# A minibinder for the BspA family leucine-rich repeat surface protein of Mycoplasma struthionis

Target sequence: MSGMFDNAIWFNQPLNNWDVSSVINTSRMFNAALVFDQDINSWNVSNVKDMSGMFCDAWYFDESLDNWDTSNVENMRQMFSSAKFFDQNISSWDVSKVTDMTEMFNGAKYFKKILNKWNVKSLKKYDKVFEDTHLLENEKELVLSEWTTKIAQK

Starting binder sequence: MKIIVKILDGDKVIKEFEFDEEDLKNFENMTIDISDKDVSPLIKLAIKKLLKYFRKYGDSFDFELDLSHLDFGKPLKVILRLEN

Here is the predicted structure of the unmutated complex.
């Protein structure tokens, strides 16, 4: 499903009944799907390895994803980059296999969730992960300090 | 409370709208055309999300939509500001 709705600027139809249980790659699936804001929390994403850019430039997307099993995901690079209104609590995600979060929330202007409890033991790249979010500088420092500790313990 | 919407070509404001509380009851009926493209759906969704954000955080700041990668023939931006 890589890039399936890439640049689908006006697409906003319900997808909650789709069976994605065999999908391995959702990279850029909703890239630049500017108005997409549908409930996909029911999706079985447990086989997905690559979610890079999945909601990049999905300006209005702000639906709950807390039911997603992310335990096999390896790449979250730019996943919510410029997802301007995204502010859902995803602290429940298993990110223990993720190696790349470069710019994951860069430009997610309203994002204010504290993800300090994520097990980032495999994380290698996270440049600008919280740049241009609603997080205060001390909140970013708290999260990154706890992440650095977990990375050092691996 | 009011919402100000500015449409810019580069640094130049080419259109400006102001919506007070009464106007916001009817904002769904507005139409904005730039280079024969109707951008009203994007602006209406931005207004709805900005109001939701304001109720949640009580903040007032500019929200910017960069339309330069869309096919409008101009490097357009939209700035929305909620003023309390």
């Amino acid at each position: 499903m890589s890039g399936m709705f890439d640049n689908a600027i006006w697409f906003n139809q319900p997808l909650n009944n789709w069976d994605v249980s065999s999908v391995i790659n959702t990279s850029r699936m909703f890239n630049a799907a500017l108005v997409f804001d549908q409930d996909i929390n029911s999706w079985n994403v447990s086989n997905v390895k690559d979610m890079s850019g999945m909601f990049c430039d999905a300006w209005y997307f702000d639906e709950s994803l807390d039911n997603w099993d992310t335990s096999n995901v390896e790449n979250m690079r730019q996943m919510f980059s410029s997802a301007k209104f995204f502010d859902q609590n995803i602290s429940s995600w298993d990110v223990s296999k993720v190696t790349d979060m470069t710019e994951m929330f860069n430009g997610a202007k309203y994002f204010k969730k504290i993800l300090n409890k994520w097990n980032v033991k495999s994380l290698k790249k996270y440049d600008k992960v919280f740049e241009d979010t609603h997080l205060l500088e001390n909140e970013k420092e708290l999260v990154l300090s706890e992440w650095t500790t977990k990375i050092a313990q691996k | 409370m009011k919402i100000i919407v500015k449409i810019l070509d580069g640094d130049k404001v080419i259109k400006e709208f102001e919506f007070d509380e009464e106007d916001l009851k009817n904002f769904e009926n507005m139409t904005i055309d730039i280079s024969d493209k109707d951008v009203s759906p994007l602006i209406k969704l931005a207004i709805k999300k900005l109001l939701k954000y304001f109720r949640k955080y009580g903040d007032s700041f500019d929200f910017e939509l960069d339309l330069s990668h869309l096919d409008f023939g101009k490097p357009l931006k939209v700035i929305l500001r909620l003023e309390n």

All structures and statements about binding here come from computation, and none from experiment.

## Helix 2 and strand 3

The binder mutant Leu42→Met/Leu45→Ile is less likely to bind, by the model, than the starting design, which serves as the template (the best design so far). In the template's helix 2, Leu42 rests against target Trp10 and its backbone hydrogen-bonds to target Tyr60, while Leu45 lies against target Val35 and Tyr60. The mutant cannot be placed reliably on the target. Both substitutions stay hydrophobic, so shape may matter here, though either could be responsible.

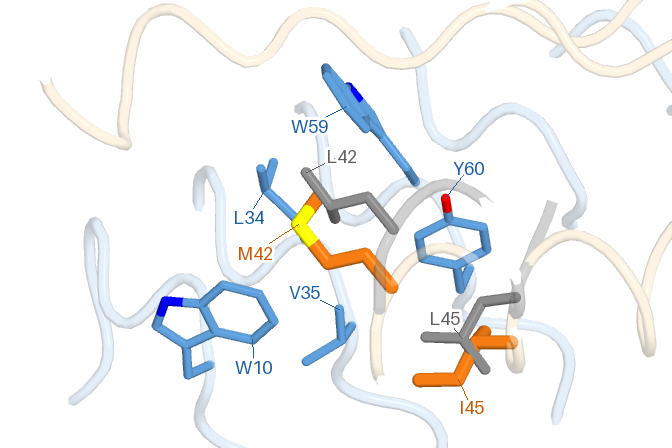
Leu42→Met/Leu45→Ile near target Trp10, Val35 and Tyr60, with old side chains in gray, new ones in orange and target residues in blue. In every panel, a dashed line is a polar contact in that particular model; only those that persist from model to model count as bonds in the text.

Ala46→Leu/Leu65→Ile is predicted to be harmful. Binder Ala46 sits against target Tyr60 and hydrogen-bonds to it through the backbone, and Leu65, on strand 3, meets target Trp59. With a bulkier residue at one site and a differently branched one at the other, the model finds no convincing complex, and the two effects cannot be separated.

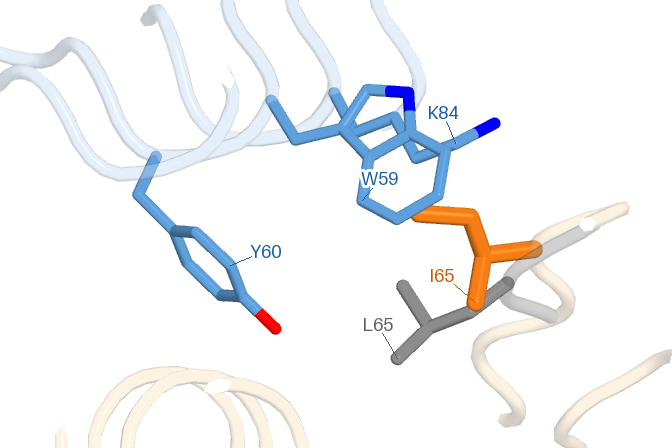
Leu65→Ile, laid onto the template's pose, near target Trp59, Tyr60 and Lys84.

Tyr53→Asp, also in helix 2, makes the binder less likely to bind, by the model. The tyrosine lies against target Tyr110 and His134 and hydrogen-bonds to the histidine. With aspartate the binding mode becomes uncertain, probably because a short, charged side chain cannot replace the ring's broad contact surface.

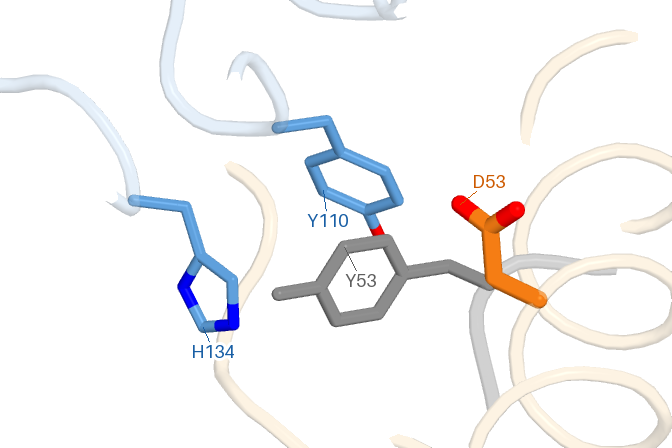
Tyr53→Asp beside target Tyr110 and His134.

For Asp59→Leu/Phe63→Trp, the predicted effect is harmful. The binder's loop residue Asp59 hydrogen-bonds to target His134, and its Phe63, on strand 3, leans on target Lys84 and Phe85. Leucine has no polar side-chain group and tryptophan needs more room than phenylalanine. Either could explain why the mutant has no dependable placement.

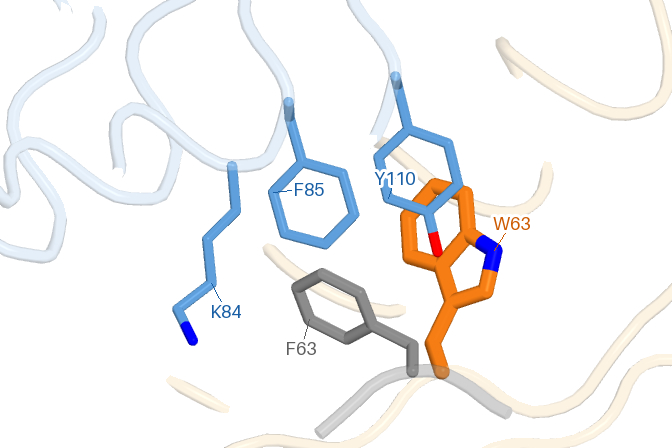
Phe63→Trp near target Lys84, Phe85 and Tyr110.

By the model, Leu45→Glu/Leu50→Pro is less likely to bind, and its position on the target is unresolved. Glutamate brings a charge to the site where binder Leu45 covers target Val35 and Tyr60, close to the acidic target Asp37. Binder Leu50 only grazes target Phe85 and Tyr110, but proline lacks a backbone NH and may distort helix 2.

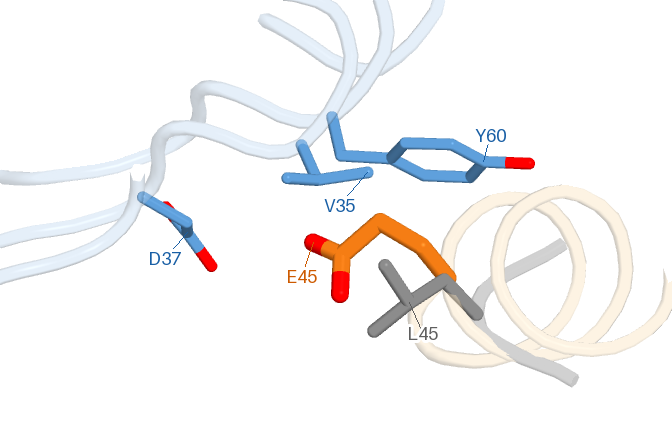
Leu45→Glu, laid onto the template's pose, near target Val35, Asp37 and Tyr60.

The combination Leu45→Ile/Phe63→Met is predicted to be harmful. It alters the binder's contact with target Val35 and Tyr60 and removes the ring that meets target Lys84 and Phe85. No trustworthy complex emerges. Isoleucine at 45 has now appeared in two unfavorable mutants, which casts suspicion on it without isolating it.

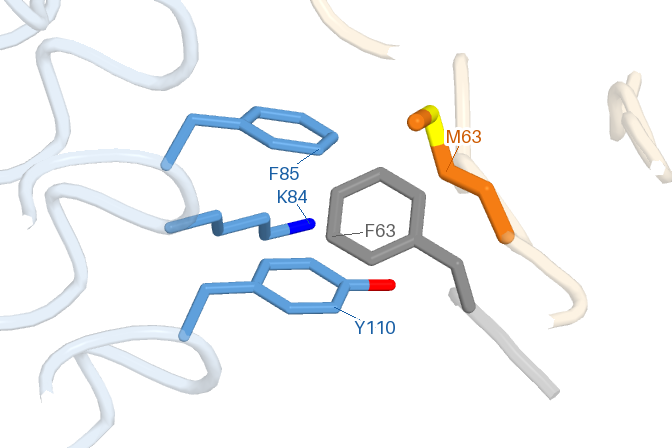
Phe63→Met near target Lys84, Phe85 and Tyr110.

Leu45→Phe/Glu64→Gln leaves the binder less likely to bind, by the model, and without a well-defined pose. Binder Glu64 merely brushes target Lys84, whereas Leu45 fits directly against target Val35 and Tyr60. A rigid ring in place of that leucine is therefore the more plausible cause.

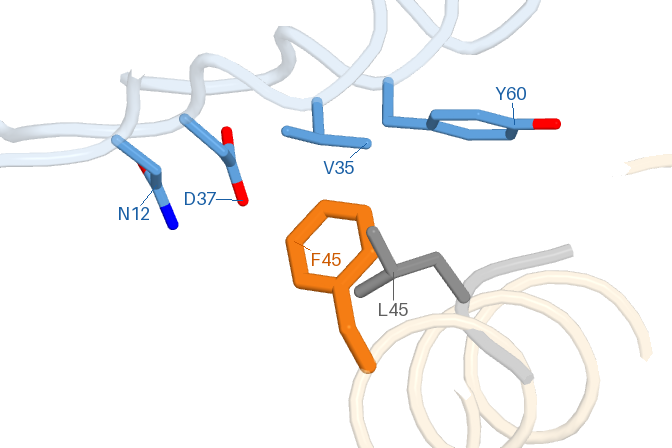
Leu45→Phe among target Asn12, Val35, Asp37 and Tyr60.

## Contacts with target Trp59, Phe85 and Tyr110

Glu64→Gln/Leu65→Phe is predicted to be harmless, performing about as well as the template, and is not carried forward. Binder Gln64 skims target Lys84 as the glutamate does, and Phe65 takes over the leucine's contact with target Trp59. Since glutamine is tolerated here, the previous mutant's loss more likely comes from phenylalanine at 45.

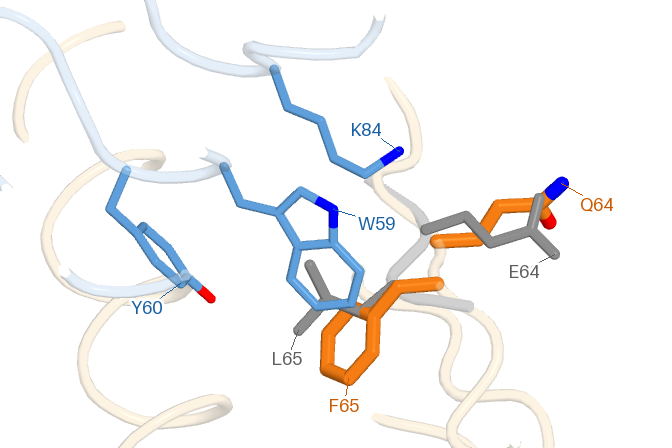
Glu64→Gln/Leu65→Phe near target Trp59, Tyr60 and Lys84.

Leu50→Ala is about as likely to bind as the template, by the model, so the leucine stays. Alanine gives up the faint contact with target Phe85 and Tyr110. Binder Phe61 now reaches target Phe85 and binder Leu65 reaches target Lys84, while hydrogen bonds from binder Tyr57 to target Asp87 and from binder Asp59 to target His134 disappear. These gains and losses may roughly cancel.

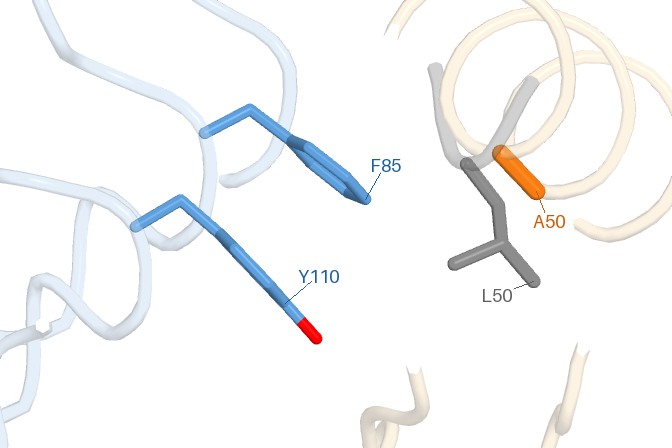
Leu50→Ala beside target Phe85 and Tyr110.

The pair Tyr53→Glu/Phe61→Tyr is predicted to be harmful. Both original binder rings, one on helix 2 and one on strand 3, lie against target Tyr110 and His134, and the mutant has no reliable bound arrangement. The result echoes aspartate at 53 and suggests that an acid is a poor substitute for that ring, although the added hydroxyl at 61 may contribute.

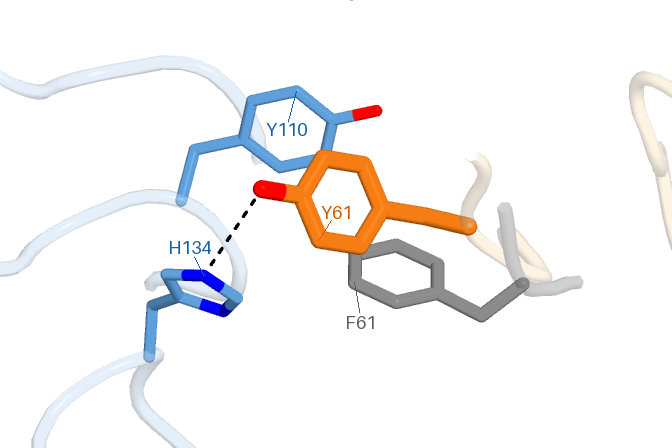
Phe61→Tyr beside target Tyr110 and His134.

## The start of helix 2 and the middle of strand 3

With Asp38→Asn, the binder is more likely to bind, by the model, and this mutant becomes the template. Neither residue makes a lasting contact with the target from this spot in helix 2, and the only gain is between binder Leu65 and target Lys84. Removing a negative charge may help indirectly, but the contacts do not explain the result.

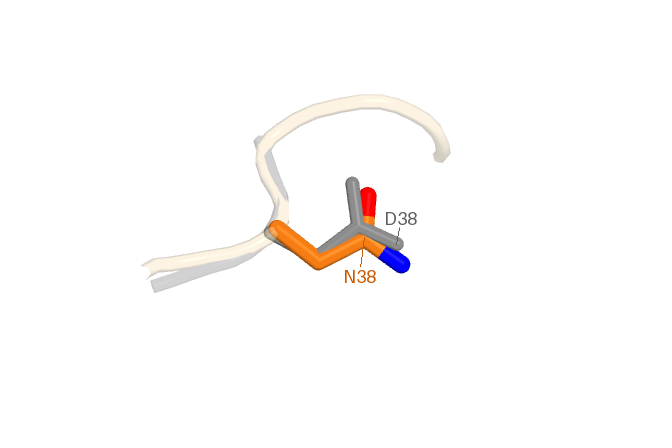
Asp38→Asn, with no target residue close enough to be drawn.

Phe63→Arg is predicted to be harmful. In the current template, binder Phe63 nestles against target Lys84, Phe85 and Tyr110, and with arginine the model cannot settle on a complex. The substitution removes a ring and brings positive charge toward a lysine-bearing patch of the target, so repulsion is a reasonable explanation.

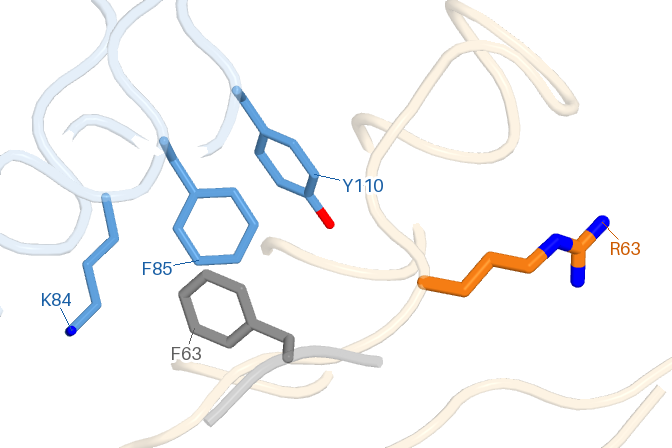
Phe63→Arg, laid onto the template's pose, near target Lys84, Phe85 and Tyr110.

Pro41→Ile is far more likely to bind, by the model, and is adopted as the template. Yet isoleucine touches target Trp10 only lightly, where proline sits firmly against it. Binder Asn38 now meets that tryptophan, and binder Lys52 regains a salt bridge to target Asp62 seen in the starting design. Contacts from binder Phe61 to target His134 and binder Leu65 to target Lys84 are lost. The benefit may come from replacing proline's constrained backbone and letting helix 2 sit differently.

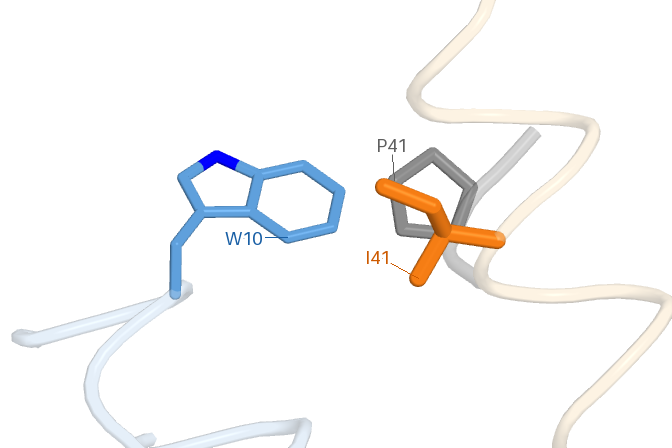
Pro41→Ile beside target Trp10.

## Facing target Tyr60 and the Lys109–Lys112 loop

Tyr53→Trp/Asp59→Glu is predicted to be helpful, and both substitutions enter the template. Binder Tyr53 touches target Tyr110 and hydrogen-bonds to His134; tryptophan gives up that bond but spreads across target Tyr110, Lys112 and His134. Binder Asp59 by now scarcely reaches target His134, whereas the longer glutamate hydrogen-bonds to it and forms a salt bridge with target Lys112. Binder Tyr57 also settles against target Asp87. Greater reach plausibly helps at both sites, but neither substitution is tested alone.

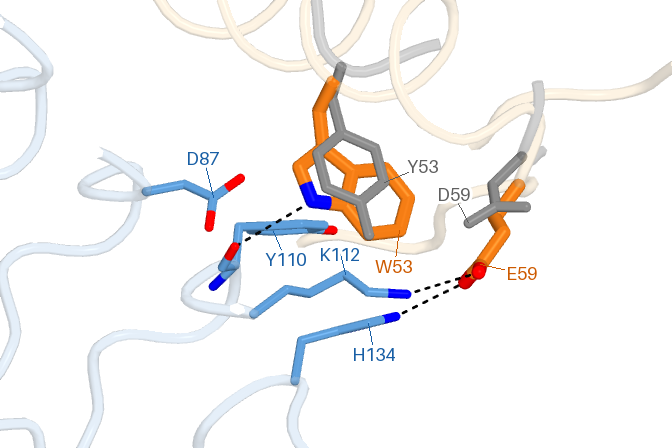
Tyr53→Trp/Asp59→Glu near target Asp87, Tyr110, Lys112 and His134.

The model rates Ala46→Phe/Asp62→Met much less likely to bind. Binder Phe46 extends alanine's contact with target Tyr60 to target Trp59 and Phe85, while binder position 62 stays clear of the target with either residue. Binder Ile41 gains contact with target Trp10, and binder Leu70 with target Ile9. However, the backbone bond from binder Leu42 to target Tyr60 is lost, along with binder Lys52's salt bridge to target Asp62 and binder Trp53's contact with target Lys112. The rigid ring may shift the helix, though an effect of methionine cannot be excluded.

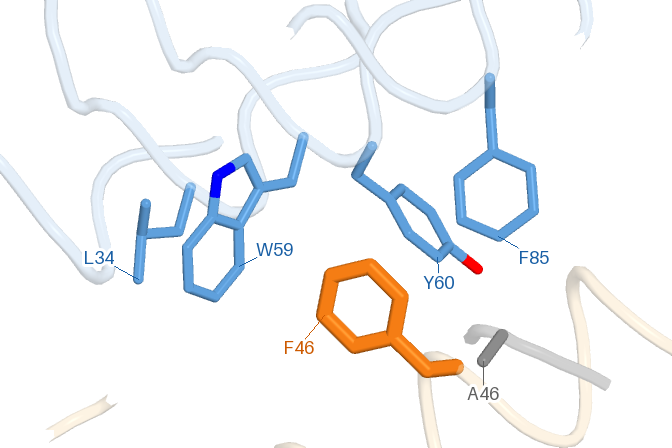
Ala46→Phe among target Leu34, Trp59, Tyr60 and Phe85.

Ala46→Arg/Phe63→Asp is predicted to be helpful and becomes the template. Binder Arg46 lies along target Phe85 as well as Tyr60, so this site can take a large residue, perhaps because arginine is slender and flexible. Binder Asp63 gives up the ring's contacts with target Lys84 and Phe85, but forms a salt bridge with target Lys109 and both touches and hydrogen-bonds to target Tyr110. Binder Ile41 also closes on target Trp10. An acid suiting position 63 fits the earlier result with arginine there, although the gain belongs to the pair.

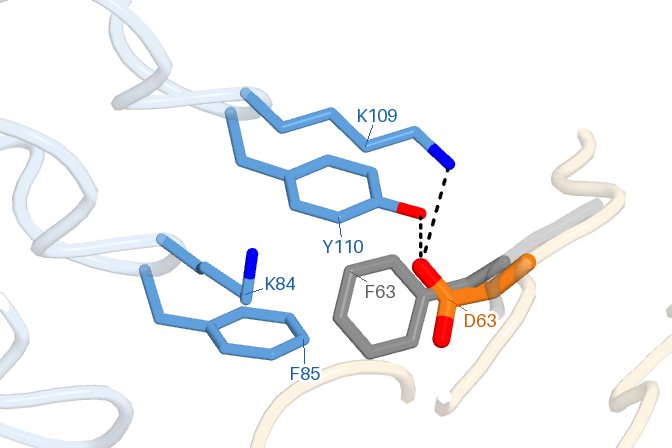
Phe63→Asp near target Lys84, Phe85, Lys109 and Tyr110.

## Helix 2 beside target Asp62, Phe85 and Asp87

Lys52→Ile/Tyr57→Glu is predicted to be very harmful, and the model no longer places the binder with any certainty. Isoleucine cannot replace binder Lys52's salt bridge to target Asp62. Binder Tyr57 hydrogen-bonds to target Asp87 and Lys113 and rests against Asp87 and Lys112; glutamate removes its ring and could repel the aspartate. Either change might account for the loss.

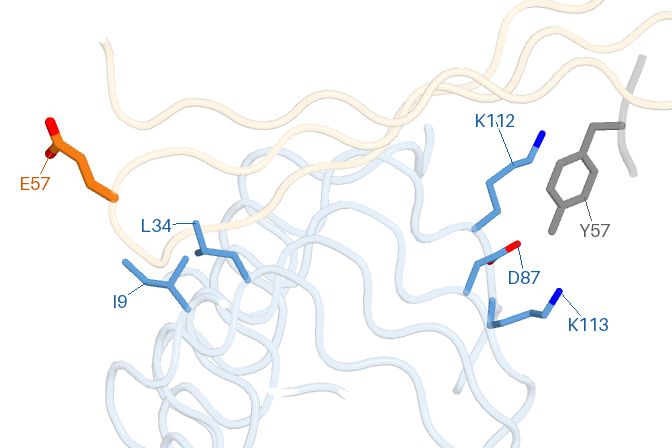
Tyr57→Glu, laid onto the template's pose, with target Asp87, Lys112 and Lys113 among the residues drawn.

Leu50→Trp makes the binder far less likely to bind, by the model. In this template the leucine fits against target Phe85 and Tyr110, but the larger tryptophan only grazes them. Binder Trp53 gains contact with target Asp87, and binder Phe61 with target Tyr110 and His134. Meanwhile binder Ile41 leaves target Trp10, binder Leu70 leaves target Trp59, and binder Lys56 loses its hydrogen bond to the backbone of target Asp87. Such scattered changes suggest that the bulky ring shifts the whole binder.

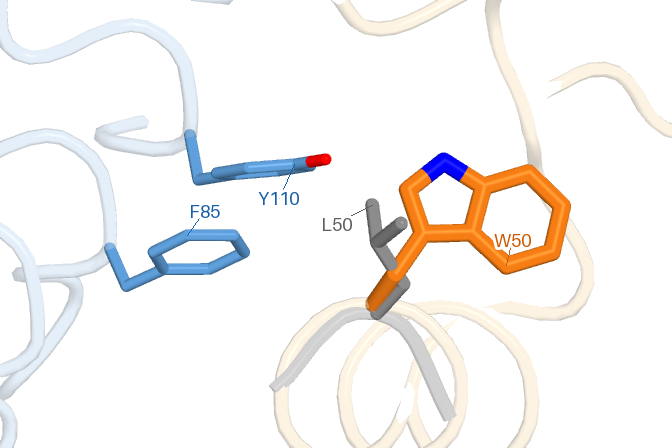
Leu50→Trp beside target Phe85 and Tyr110.

The predicted effect of Tyr57→Leu is strongly harmful. Leucine keeps the contact with target Lys112, but no longer touches target Asp87 or hydrogen-bonds to it or to target Lys113. The bond from binder Lys56 to the backbone of target Asp87 also goes. This single substitution suggests that hydrophobic bulk is not enough here, and that tyrosine's reach and hydroxyl both matter.

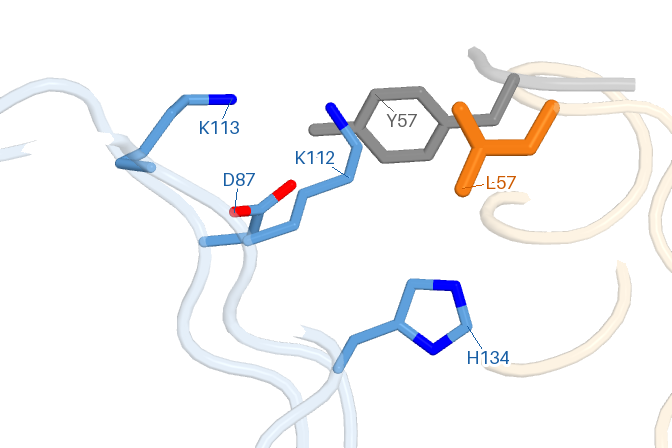
Tyr57→Leu near target Asp87, Lys112, Lys113 and His134.

## The interface as a whole

The best design carries Asp38→Asn/Pro41→Ile/Ala46→Arg/Tyr53→Trp/Asp59→Glu/Phe63→Asp. By the model, it is far more likely to bind than the starting design, and its interface is confidently predicted.

Final binder sequence: MKIIVKILDGDKVIKEFEFDEEDLKNFENMTIDISDKNVSILIKLRIKKLLKWFRKYGESFDDELDLSHLDFGKPLKVILRLEN

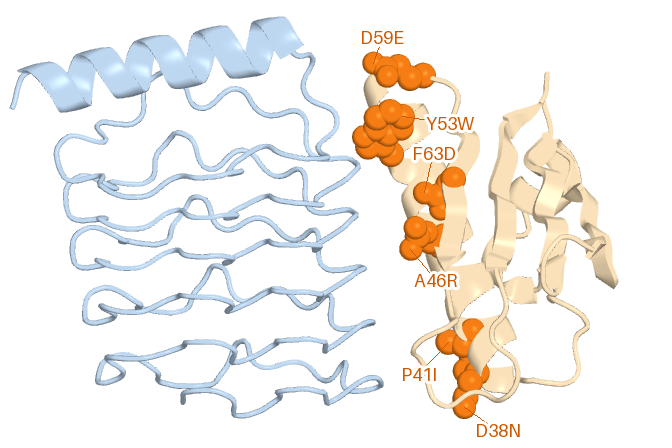
The final complex, with the target in pale blue, the binder in pale orange and the side chains that differ from the start as orange spheres.

The predictions favor a binder that lays helix 2 across the target's aromatic loops and borders that contact with complementary charges. Binder Asn38, Ile41 and Leu42 gather around target Trp10, with isoleucine much preferred to proline at 41. Leucine is favored at 45, against target Val35 and Tyr60, since every mutant replacing it fares worse, though always with a second substitution. Flexible Arg46 covers target Tyr60 and Phe85, and position 50 suits a modest side chain such as leucine. Binder Leu65, Leu67, His69 and Leu70 surround target Trp59.

Further along, the model favors a large aromatic residue at binder position 53, against target Tyr110 and His134, and tyrosine at 57, bonded to target Asp87 and Lys113. In the final model, binder Lys49, Lys52 and Lys56 pair with target Asp37, Asp62 and Asp87, respectively, while binder Glu59 and Asp63 pair with target Lys112 and Lys109.

The clearest things to avoid in the binder, according to the predictions, are an acid at 53, arginine at 63, tryptophan at 50 and loss of the tyrosine at 57. Phenylalanine at 45 or 46 is also suspect. Extra bulk appears to pay only where it leaves the helix seated and its polar contacts largely intact.